User: The target is a DUF2283 domain-containing protein from Rhodoferax sp.

Target sequence: MNIAYDKATDSLYIHLGDCASVASDEVTDGVVLDFDASGTLVGLDVQQAGQRVDVNNLAVQSNYAEQDDILHLRMSDKPITREVSRDWNTHIGYAADGTIVEIVLLDAKRMHRSRMVSGSHHA

Starting minibinder: SVFDMIKELYMQMEEMKGKSPEFEKLLDNFLREIRNAKTIEERREIFEKYDDRYQKLLEEYLARLNQ

In silico complex, binder last:
């Protein structure tokens, strides 16, 4: 894992894997997950990061439950005080200060093969 | 898959949520239970419960339209 924060632009990027990114998903405003061809998470891009995550106390952990195809991405050790579902598969936990603590993606690899699903449907 | 069924039920409820506050409340409760579940088996049980509740609410809604 390699964490790069640019104070001048308030941009945070977290390298989680070595393979090239071929698909991206903006899971909430200003937070983009990058996936490789197999649907494995390889990167996290946060814009305006100072207001979205606790950049000074990051505790990043990525856990993929392969049997269930569920991705758990934690950003900090703070308690979750508010939870929001963006849709059926994207669930976000926030700390009291409004920063992201956790992102949970259901059907994570299968969903990020959506380009392949479209191609399979047309093929 | 369990996730395909959850997605389909979500899309049905989402379409109906503007029709009545009861559909919006049902959808919010469904999503809350899905995100709080710990296993895929728990999510399947939640799906089955909310599919039944949705069908009942839909029947009630359609009956009111015929009055």
């Amino acid at each position: 894992m390699n964490i790069a924060y640019d104070k001048a632009t308030d941009s945070l990027y977290i390298h989680l894997g070595d393979c090239a990114s071929v698909a991206s998903d903006e899971v909430t405003d200003g937070v983009v997950l990058d996936f490789d061809a197999s649907g494995t998470l390889v990167g996290l891009d946060v814009q305006q990061a100072g207001q979205r995550v606790d950049v000074n106390n990051l505790a990043v952990q990525s856990n993929y439950a392969e049997q269930d195809d569920i991705l758990h991405l934690r950003m900090s050790d703070k308690p979750i005080t508010r939870e929001v579902s963006r849709d059926w598969n994207t669930h976000i936990g926030y700390a009291a200060d409004g920063t992201i603590v956790e992102i949970v993606l259901l059907d994570a690899k299968r969903m990020h093969r959506s380009r392949m699903v479209s191609g399979s449907h047309h093929a | 898959s369990v996730f395909d069924m959850i997605k389909e039920l979500y899309m049905q409820m989402e379409e109906m949520k503007g029709k009545s506050p009861e559909f919006e409340k049902l959808l919010d409760n469904f999503l809350r239970e899905i995100r709080n579940a710990k296993t895929i088996e728990e999510r399947r049980e939640i799906f089955e419960k909310y599919d039944d509740r949705y069908q009942k609410l839909l029947e009630e809604y359609l009956a009111r339209l015929n009055q």

All structures and effects on binding discussed here are computed, not measured.

What happens with the binder replacements S1E and Y10M?

Advisor: This mutant comes out far behind the starting design in the prediction. Binder Ser1 originally just grazes target Arg110, while Tyr10, on helix 1, rests against target Asp87 and Trp88. Methionine may be a poor substitute for a flat ring beside tryptophan, but the mutant cannot be placed reliably, and the two replacements cannot be judged separately.

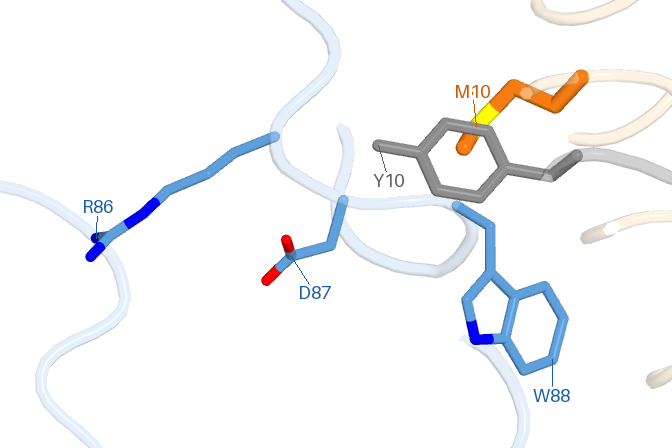
Y10M near target Arg86, Asp87 and Trp88, with the old side chain gray, the new one orange and target residues blue. Here and below, any dashes link polar atoms that lie close in one sampled model; the text goes by what most predictions agree on, which may be fewer bonds.

User: What about F3L with D4E?

Advisor: The prediction puts it well behind the start. On helix 1, binder Phe3 nestles among target Ile70, Trp88, Leu106 and Asp107, and binder Asp4 forms a salt bridge with target Arg110. The mutant has no dependable binding position. Glutamate keeps the charge and leucine stays hydrophobic, so shape and reach may matter here.

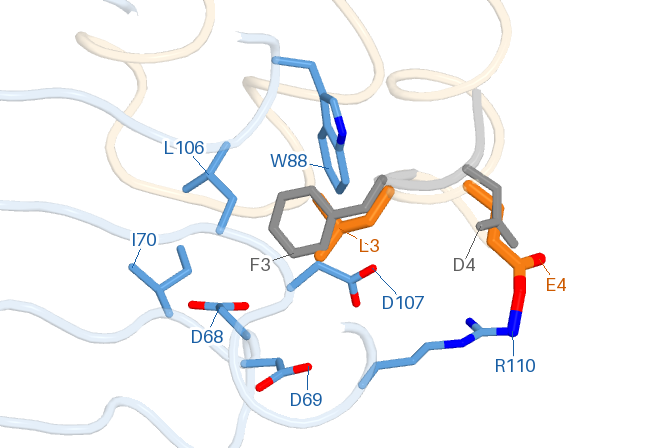
F3L and D4E beside target Ile70, Trp88, Leu106, Asp107 and Arg110.

User: How do Y10F and L31Y fare?

Advisor: They fall far behind in the prediction, leaving the new contacts uncertain. Binder position 10 keeps its ring but loses its hydroxyl near target Asp87. Binder Leu31, which lies against target Ser85 from helix 2, becomes a bulkier aromatic. Either lost polarity or crowding could be responsible.

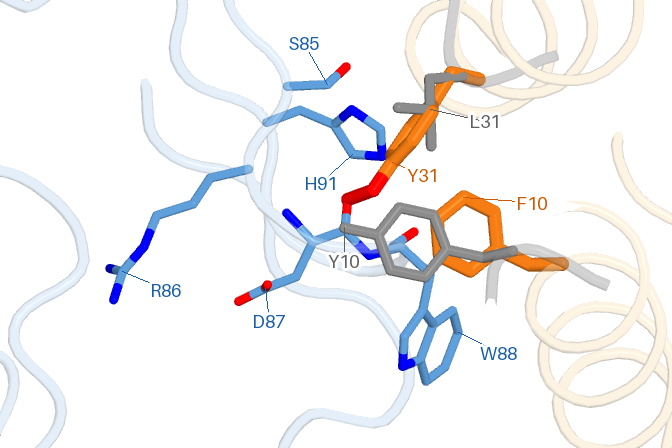
L31Y and Y10F with target Ser85, Asp87, Trp88 and His91.

User: And I34F together with R35Y?

Advisor: That pair lands a long way behind the start in the prediction. On helix 2, binder Ile34 only brushes target Trp88, His91 and Leu106. Its neighbour Arg35 does more, forming a salt bridge to target Glu83, hydrogen-bonding to Ser85 and leaning on His91. Tyrosine cannot supply that positive charge, a plausible cost, though the mutant's placement is too uncertain to inspect.

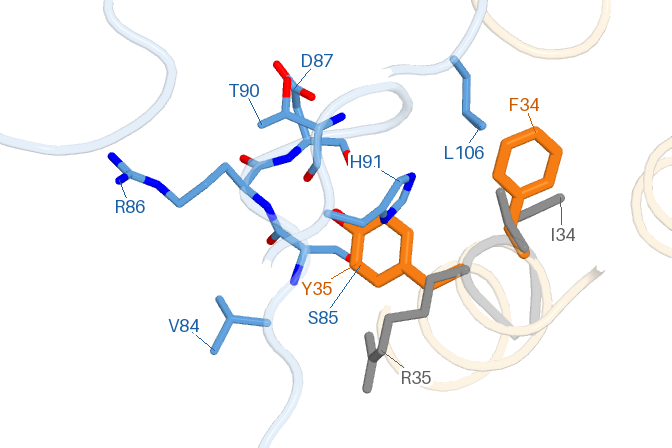
R35Y and I34F laid onto the earlier design's pose, near target Ser85, His91 and Leu106.

User: What do I40L and R43P do?

Advisor: This mutant comes out behind in the prediction. Both replacements are on binder helix 3. Ile40 sits against target Asp68, which Leu40 hardly reaches, and Pro43 gives up the contact Arg43 makes with target Leu106. Elsewhere, binder Ile34 settles against Leu106 while binder Ile6 leaves target Trp88. Proline lacks a backbone NH and may also disturb the helix.

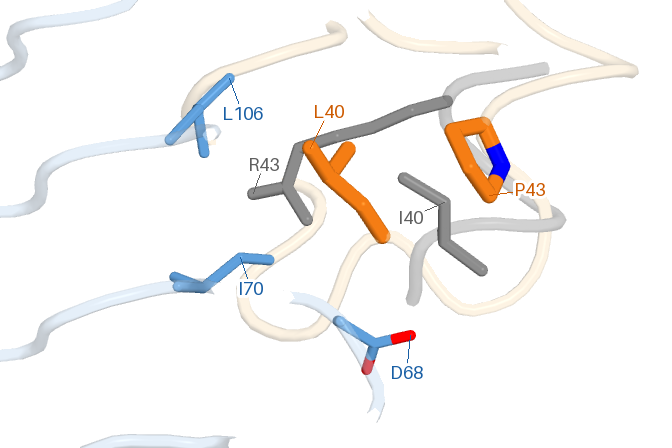
I40L and R43P alongside target Asp68, Ile70 and Leu106.

User: How about F3Y and N36H?

Advisor: It comes out ahead in the prediction and becomes the current lead, so both replacements carry forward. Binder Tyr3 keeps the ring contacts with target Trp88, Leu106 and Asp107, loses Ile70, and adds a hydrogen bond to the backbone of target Asp68. On helix 2, binder His36 hydrogen-bonds to target Glu83, which Asn36 only skims. Each new side chain seems to reach a polar partner the old one misses, but neither can be credited alone.

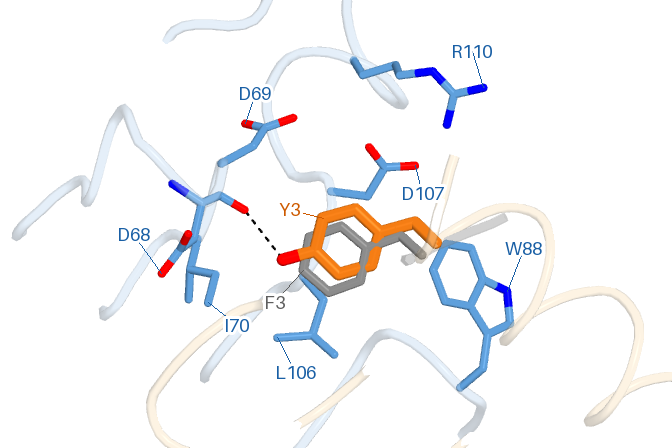
F3Y among target Asp68, Ile70, Trp88, Leu106 and Asp107.

User: What if that design takes L31V and I40L?

Advisor: It drops far behind the current lead in the prediction. Binder Val31 still meets target Ser85, and binder Leu40 makes a backbone hydrogen bond to target Asp68. However, binder Arg35 loses its bond to Ser85 while gaining a salt bridge to target Glu102, and binder Ile6 and Arg43 leave target Trp88 and Leu106, respectively. Modest changes in branching appear to shift the wider interface.

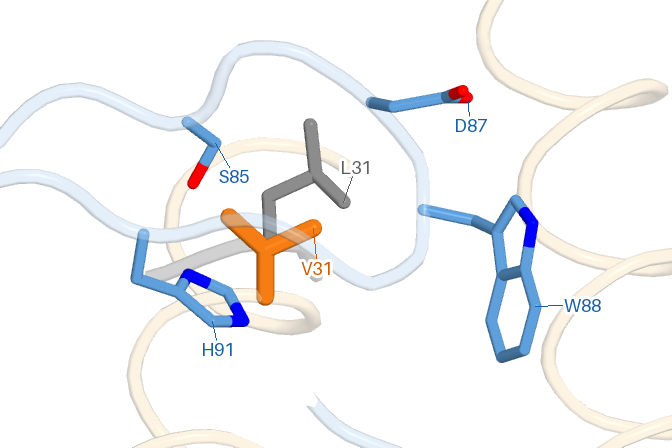
L31V near target Ser85, Asp87, Trp88 and His91.

User: What is the result for Y3K with L31P?

Advisor: The mutant is predicted far behind the current lead, with no trustworthy arrangement on the target. Lysine puts a flexible, charged chain where the ring of binder Tyr3 meets target Trp88 and Leu106. Proline replaces the leucine facing target Ser85 and could kink helix 2. Either might be enough.

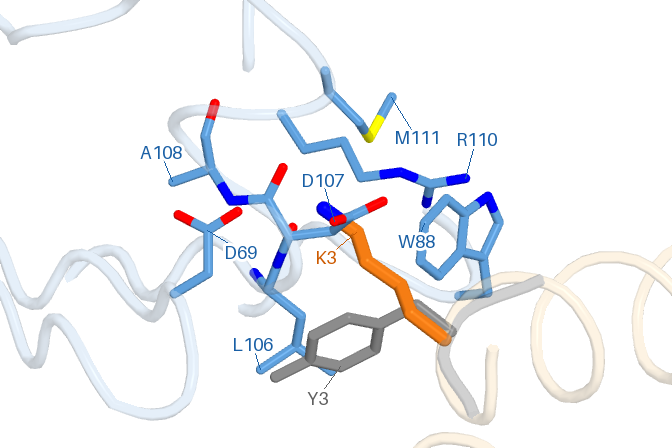
Y3K overlaid on the earlier design's pose, with target Trp88, Leu106, Asp107 and Arg110.

User: And L31V paired with R35E?

Advisor: In the prediction it trails far behind. The new contacts cannot be read with confidence, but binder position 35 turns from positive to negative beside target Glu83, so attraction probably becomes repulsion. The shorter binder Val31 may contribute too.

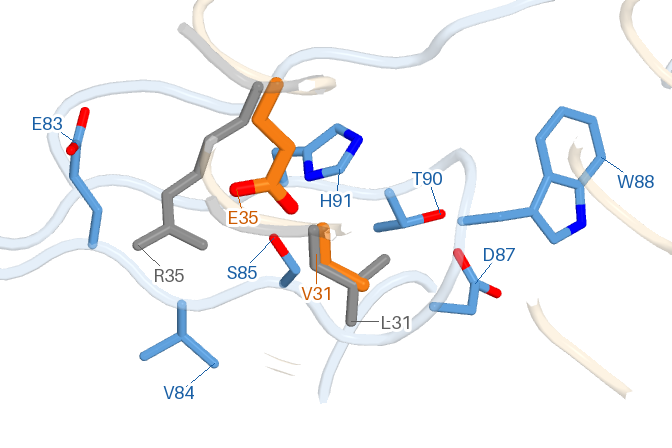
R35E and L31V placed on the earlier design's pose, near target Glu83, Ser85 and His91.

User: How does Y10R with R35N compare?

Advisor: It ends up behind the current lead by a wide predicted margin, and its position on the target is unresolved. The binder loses both the ring that meets target Asp87 and Trp88 and the long cation that pairs with target Glu83. An arginine near Asp87 might seem complementary, but it does not rescue this combination.

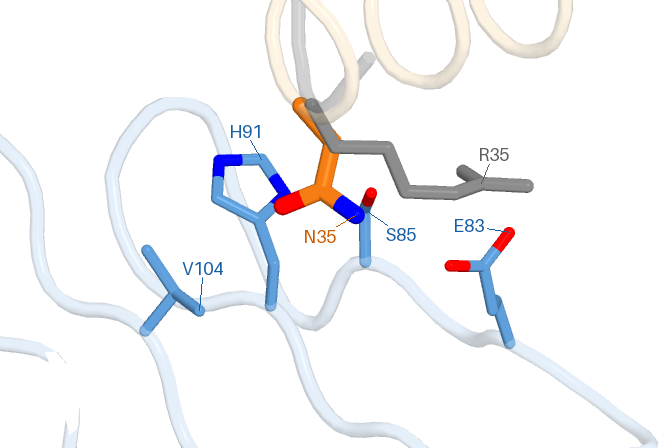
R35N superimposed on the earlier design's pose, with target Glu83, Ser85, His91 and Val104.

User: What comes of K19E and I40N?

Advisor: This mutant moves far ahead in the prediction, and both replacements join the current lead. Binder Asn40 stays against target Asp68 and adds a backbone hydrogen bond to it, while binder Ser1 gains a hydrogen bond to target Arg110. A small polar amide plausibly suits an aspartate neighbour better than isoleucine does. Binder position 19, on helix 1, has no lasting target contact before or after, though its charge reversal could matter indirectly.

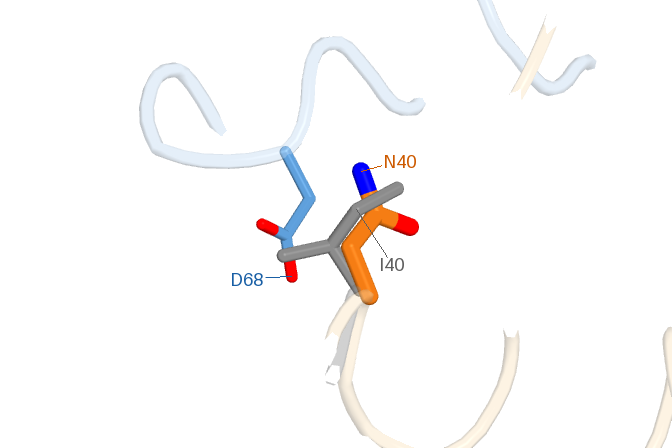
I40N next to target Asp68.

User: What about H36F and N40K?

Advisor: The prediction leaves them far behind the current lead, without a reliable model of the complex. Phenylalanine cannot make the hydrogen bond that binder His36 offers target Glu83. Lysine at binder position 40 could in principle pair with target Asp68, but opposite charges are not enough in this mutant.

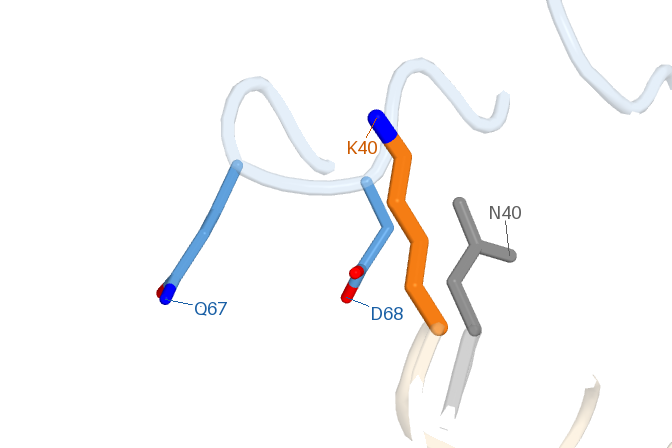
N40K beside target Gln67 and Asp68.

User: And if H36F comes with R35Q?

Advisor: That also comes out far behind in the prediction. Binder Gln35 keeps the hydrogen bond to target Ser85 and the contact with His91, but loses the salt bridge to Glu83. Binder Phe36 touches Glu83 without bonding to it. Binder Tyr10 gains a hydrogen bond to target Asp87, and Ser1 loses its own to target Arg110. The pattern suggests Glu83 needs charged or polar partners.

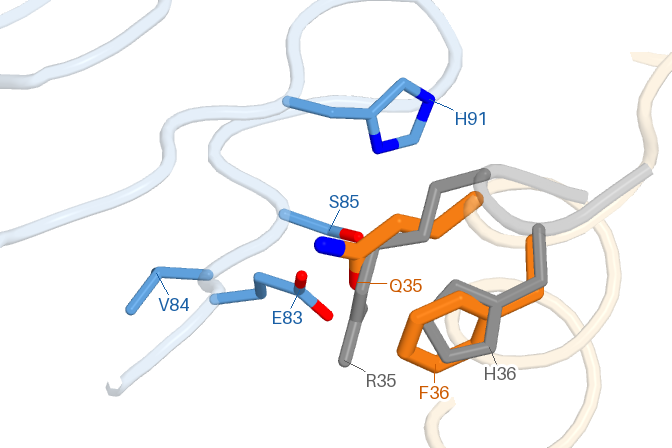
R35Q and H36F with target Glu83, Val84, Ser85 and His91.

User: How do Y3W and D4N turn out?

Advisor: They sit a long way behind the current lead in the prediction. Binder Trp3 keeps tyrosine's contacts and adds target Ile70, but neutral Asn4 loses the salt bridge to target Arg110. Binder Ser1 also loses its bond to Arg110, and Asn40 comes away from target Asp68. New links from binder Tyr10 to target Asp87 and binder Arg43 to Asp68 evidently do not compensate.

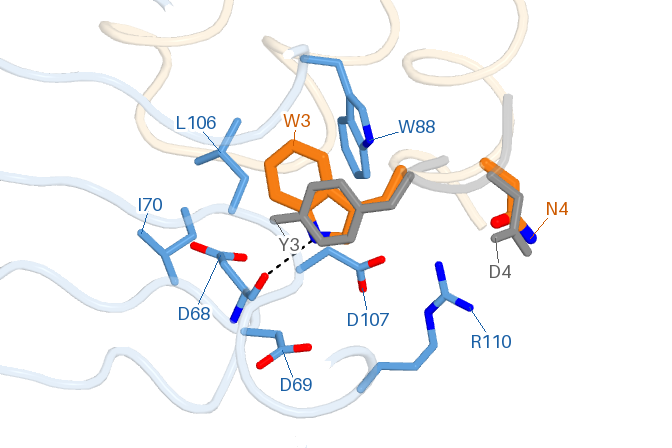
Y3W and D4N among target Asp68, Ile70, Trp88, Leu106 and Arg110.

User: What happens with N29D and F47W?

Advisor: The mutant is about level in the prediction, so the current lead stays. Neither binder position 29, on helix 2, nor position 47, on helix 3, consistently touches the target in either form, which may be why the new charge and larger ring are tolerated.

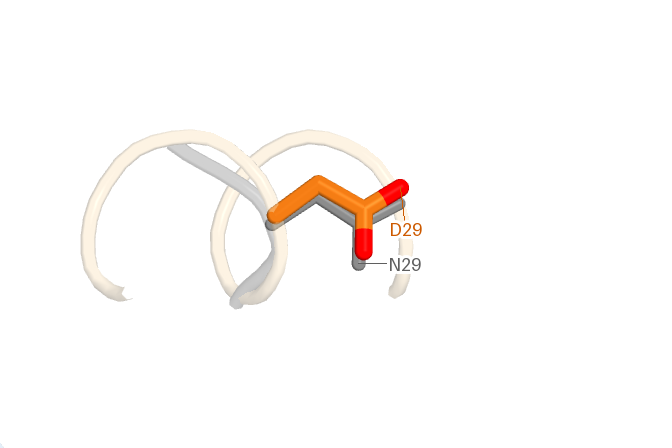
N29D, with no target residue close enough to be drawn.

User: What about Y3W with K7R?

Advisor: It falls well behind in the prediction. Binder Trp3 again adds target Ile70, and Arg7 rests on target Trp88 as Lys7 does. Binder Leu31 gains contact with Trp88 as Ile6 loses it, and Arg43 pairs with target Asp68. The hydrogen bonds from binder Ser1 and Asn40 disappear in both Trp3 mutants, hinting that the larger ring displaces its surroundings, although neither tests it alone.

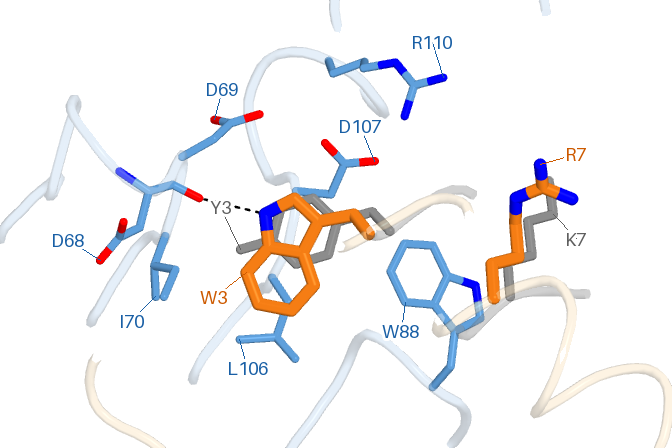
Y3W and K7R near target Asp68, Ile70, Trp88 and Leu106.

User: How does L31Q with N40I do?

Advisor: The prediction places it far behind the current lead. Binder Gln31 stays against target Ser85 and adds a hydrogen bond to the backbone of Asp87. Binder Ile40 still touches target Asp68 but loses the backbone hydrogen bond, while binder Ser1 and Ile6 lose their holds on target Arg110 and Trp88. Undoing I40N may cost more than the new bond returns.

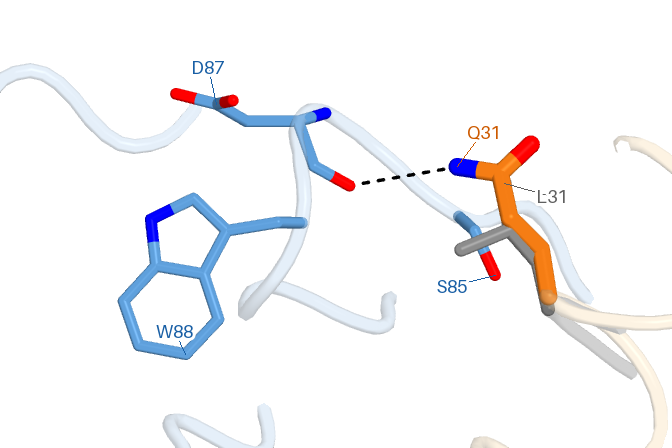
L31Q beside target Ser85, Asp87 and Trp88.

User: And K7E with R43A?

Advisor: These come out roughly even with the current lead in the prediction and are not kept. Binder Glu7 still lies against target Trp88, suggesting that this contact depends little on charge. Binder Ala43 no longer reaches target Leu106, and Ser1 and Asp4 lose their bonds to target Arg110, while binder Thr39 picks up target Asp68. The contacts do not explain why those losses cost so little.

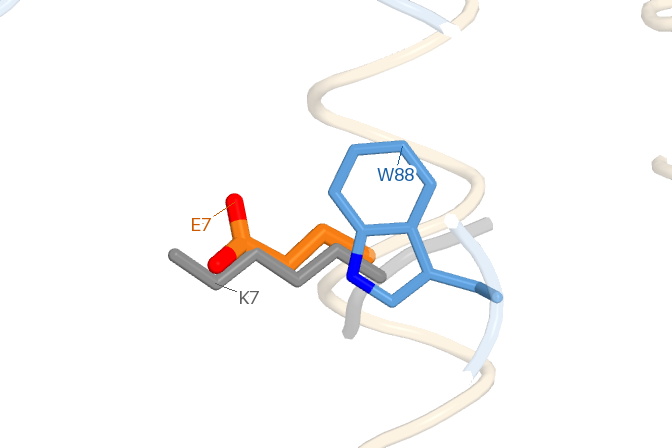
K7E next to target Trp88.

User: What do H36N and N40I give?

Advisor: This mutant comes out far behind in the prediction. Both binder positions return to their starting residues: Asn36 scarcely reaches target Glu83, and Ile40 touches target Asp68 without the backbone hydrogen bond. Binder Ser1 loses its bond to target Arg110 too. Since binder Tyr3 and Glu19 remain, the result supports the value of His36 and Asn40 taken together.

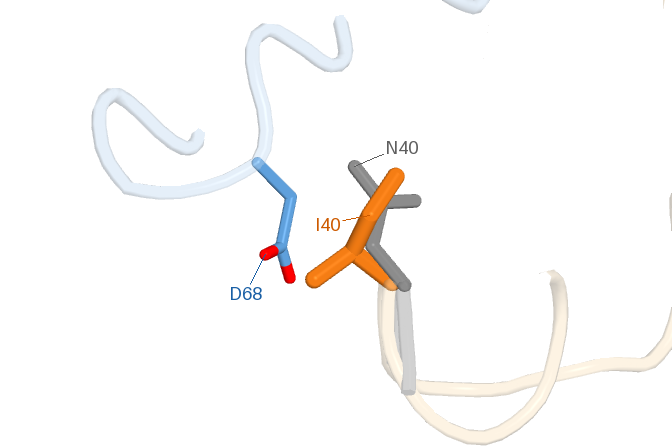
N40I alongside target Asp68.

User: Which design is best overall?

Advisor: The current lead, carrying F3Y, K19E, N36H and I40N, comes out far ahead of the start in the prediction, with a confidently modelled interface.

Its sequence is: SVYDMIKELYMQMEEMKGESPEFEKLLDNFLREIRHAKTNEERREIFEKYDDRYQKLLEEYLARLNQ

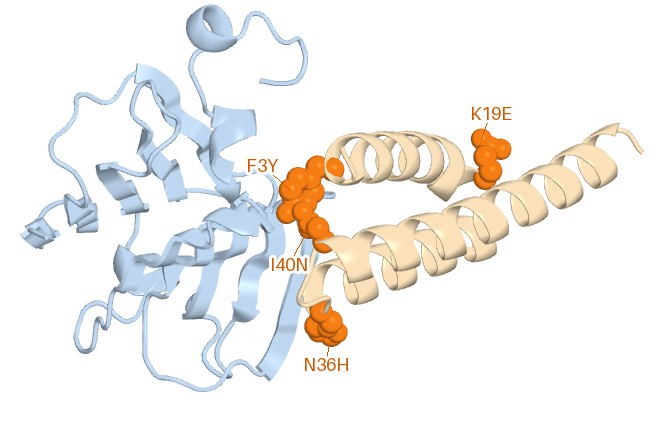
The whole final complex, with the target pale blue, the binder pale orange and side chains that differ from the start as orange spheres.

User: What does this target want from a binder?

Advisor: The predictions favor a covered hydrophobic patch with polar partners for the acidic residues around it. On binder helix 1, that means tyrosine at position 3, lying against target Trp88 and Leu106 while bonding to the Asp68 backbone. Binder Ile6, Tyr10 and a long side chain at position 7 also surround Trp88. Binder Ser1 and Asp4 engage target Arg110, though one mutant stays level without those bonds.

On helix 2, the predictions favor Leu31 against target Ser85, with positively charged Arg35 and hydrogen-bonding His36 facing target Glu83. On helix 3, they favor small, polar Asn40 beside target Asp68, while binder Arg43 appears more dispensable.

Because replacements come in pairs, single-position lessons remain inferences. Still, the predictions argue against removing the charge at binder position 35, swapping the tyrosines at 3 and 10 even for other aromatics, replacing Leu31, putting a hydrophobic residue or lysine at 40, and introducing proline into the helices. An added contact is no guarantee of better predicted binding when existing ones are displaced.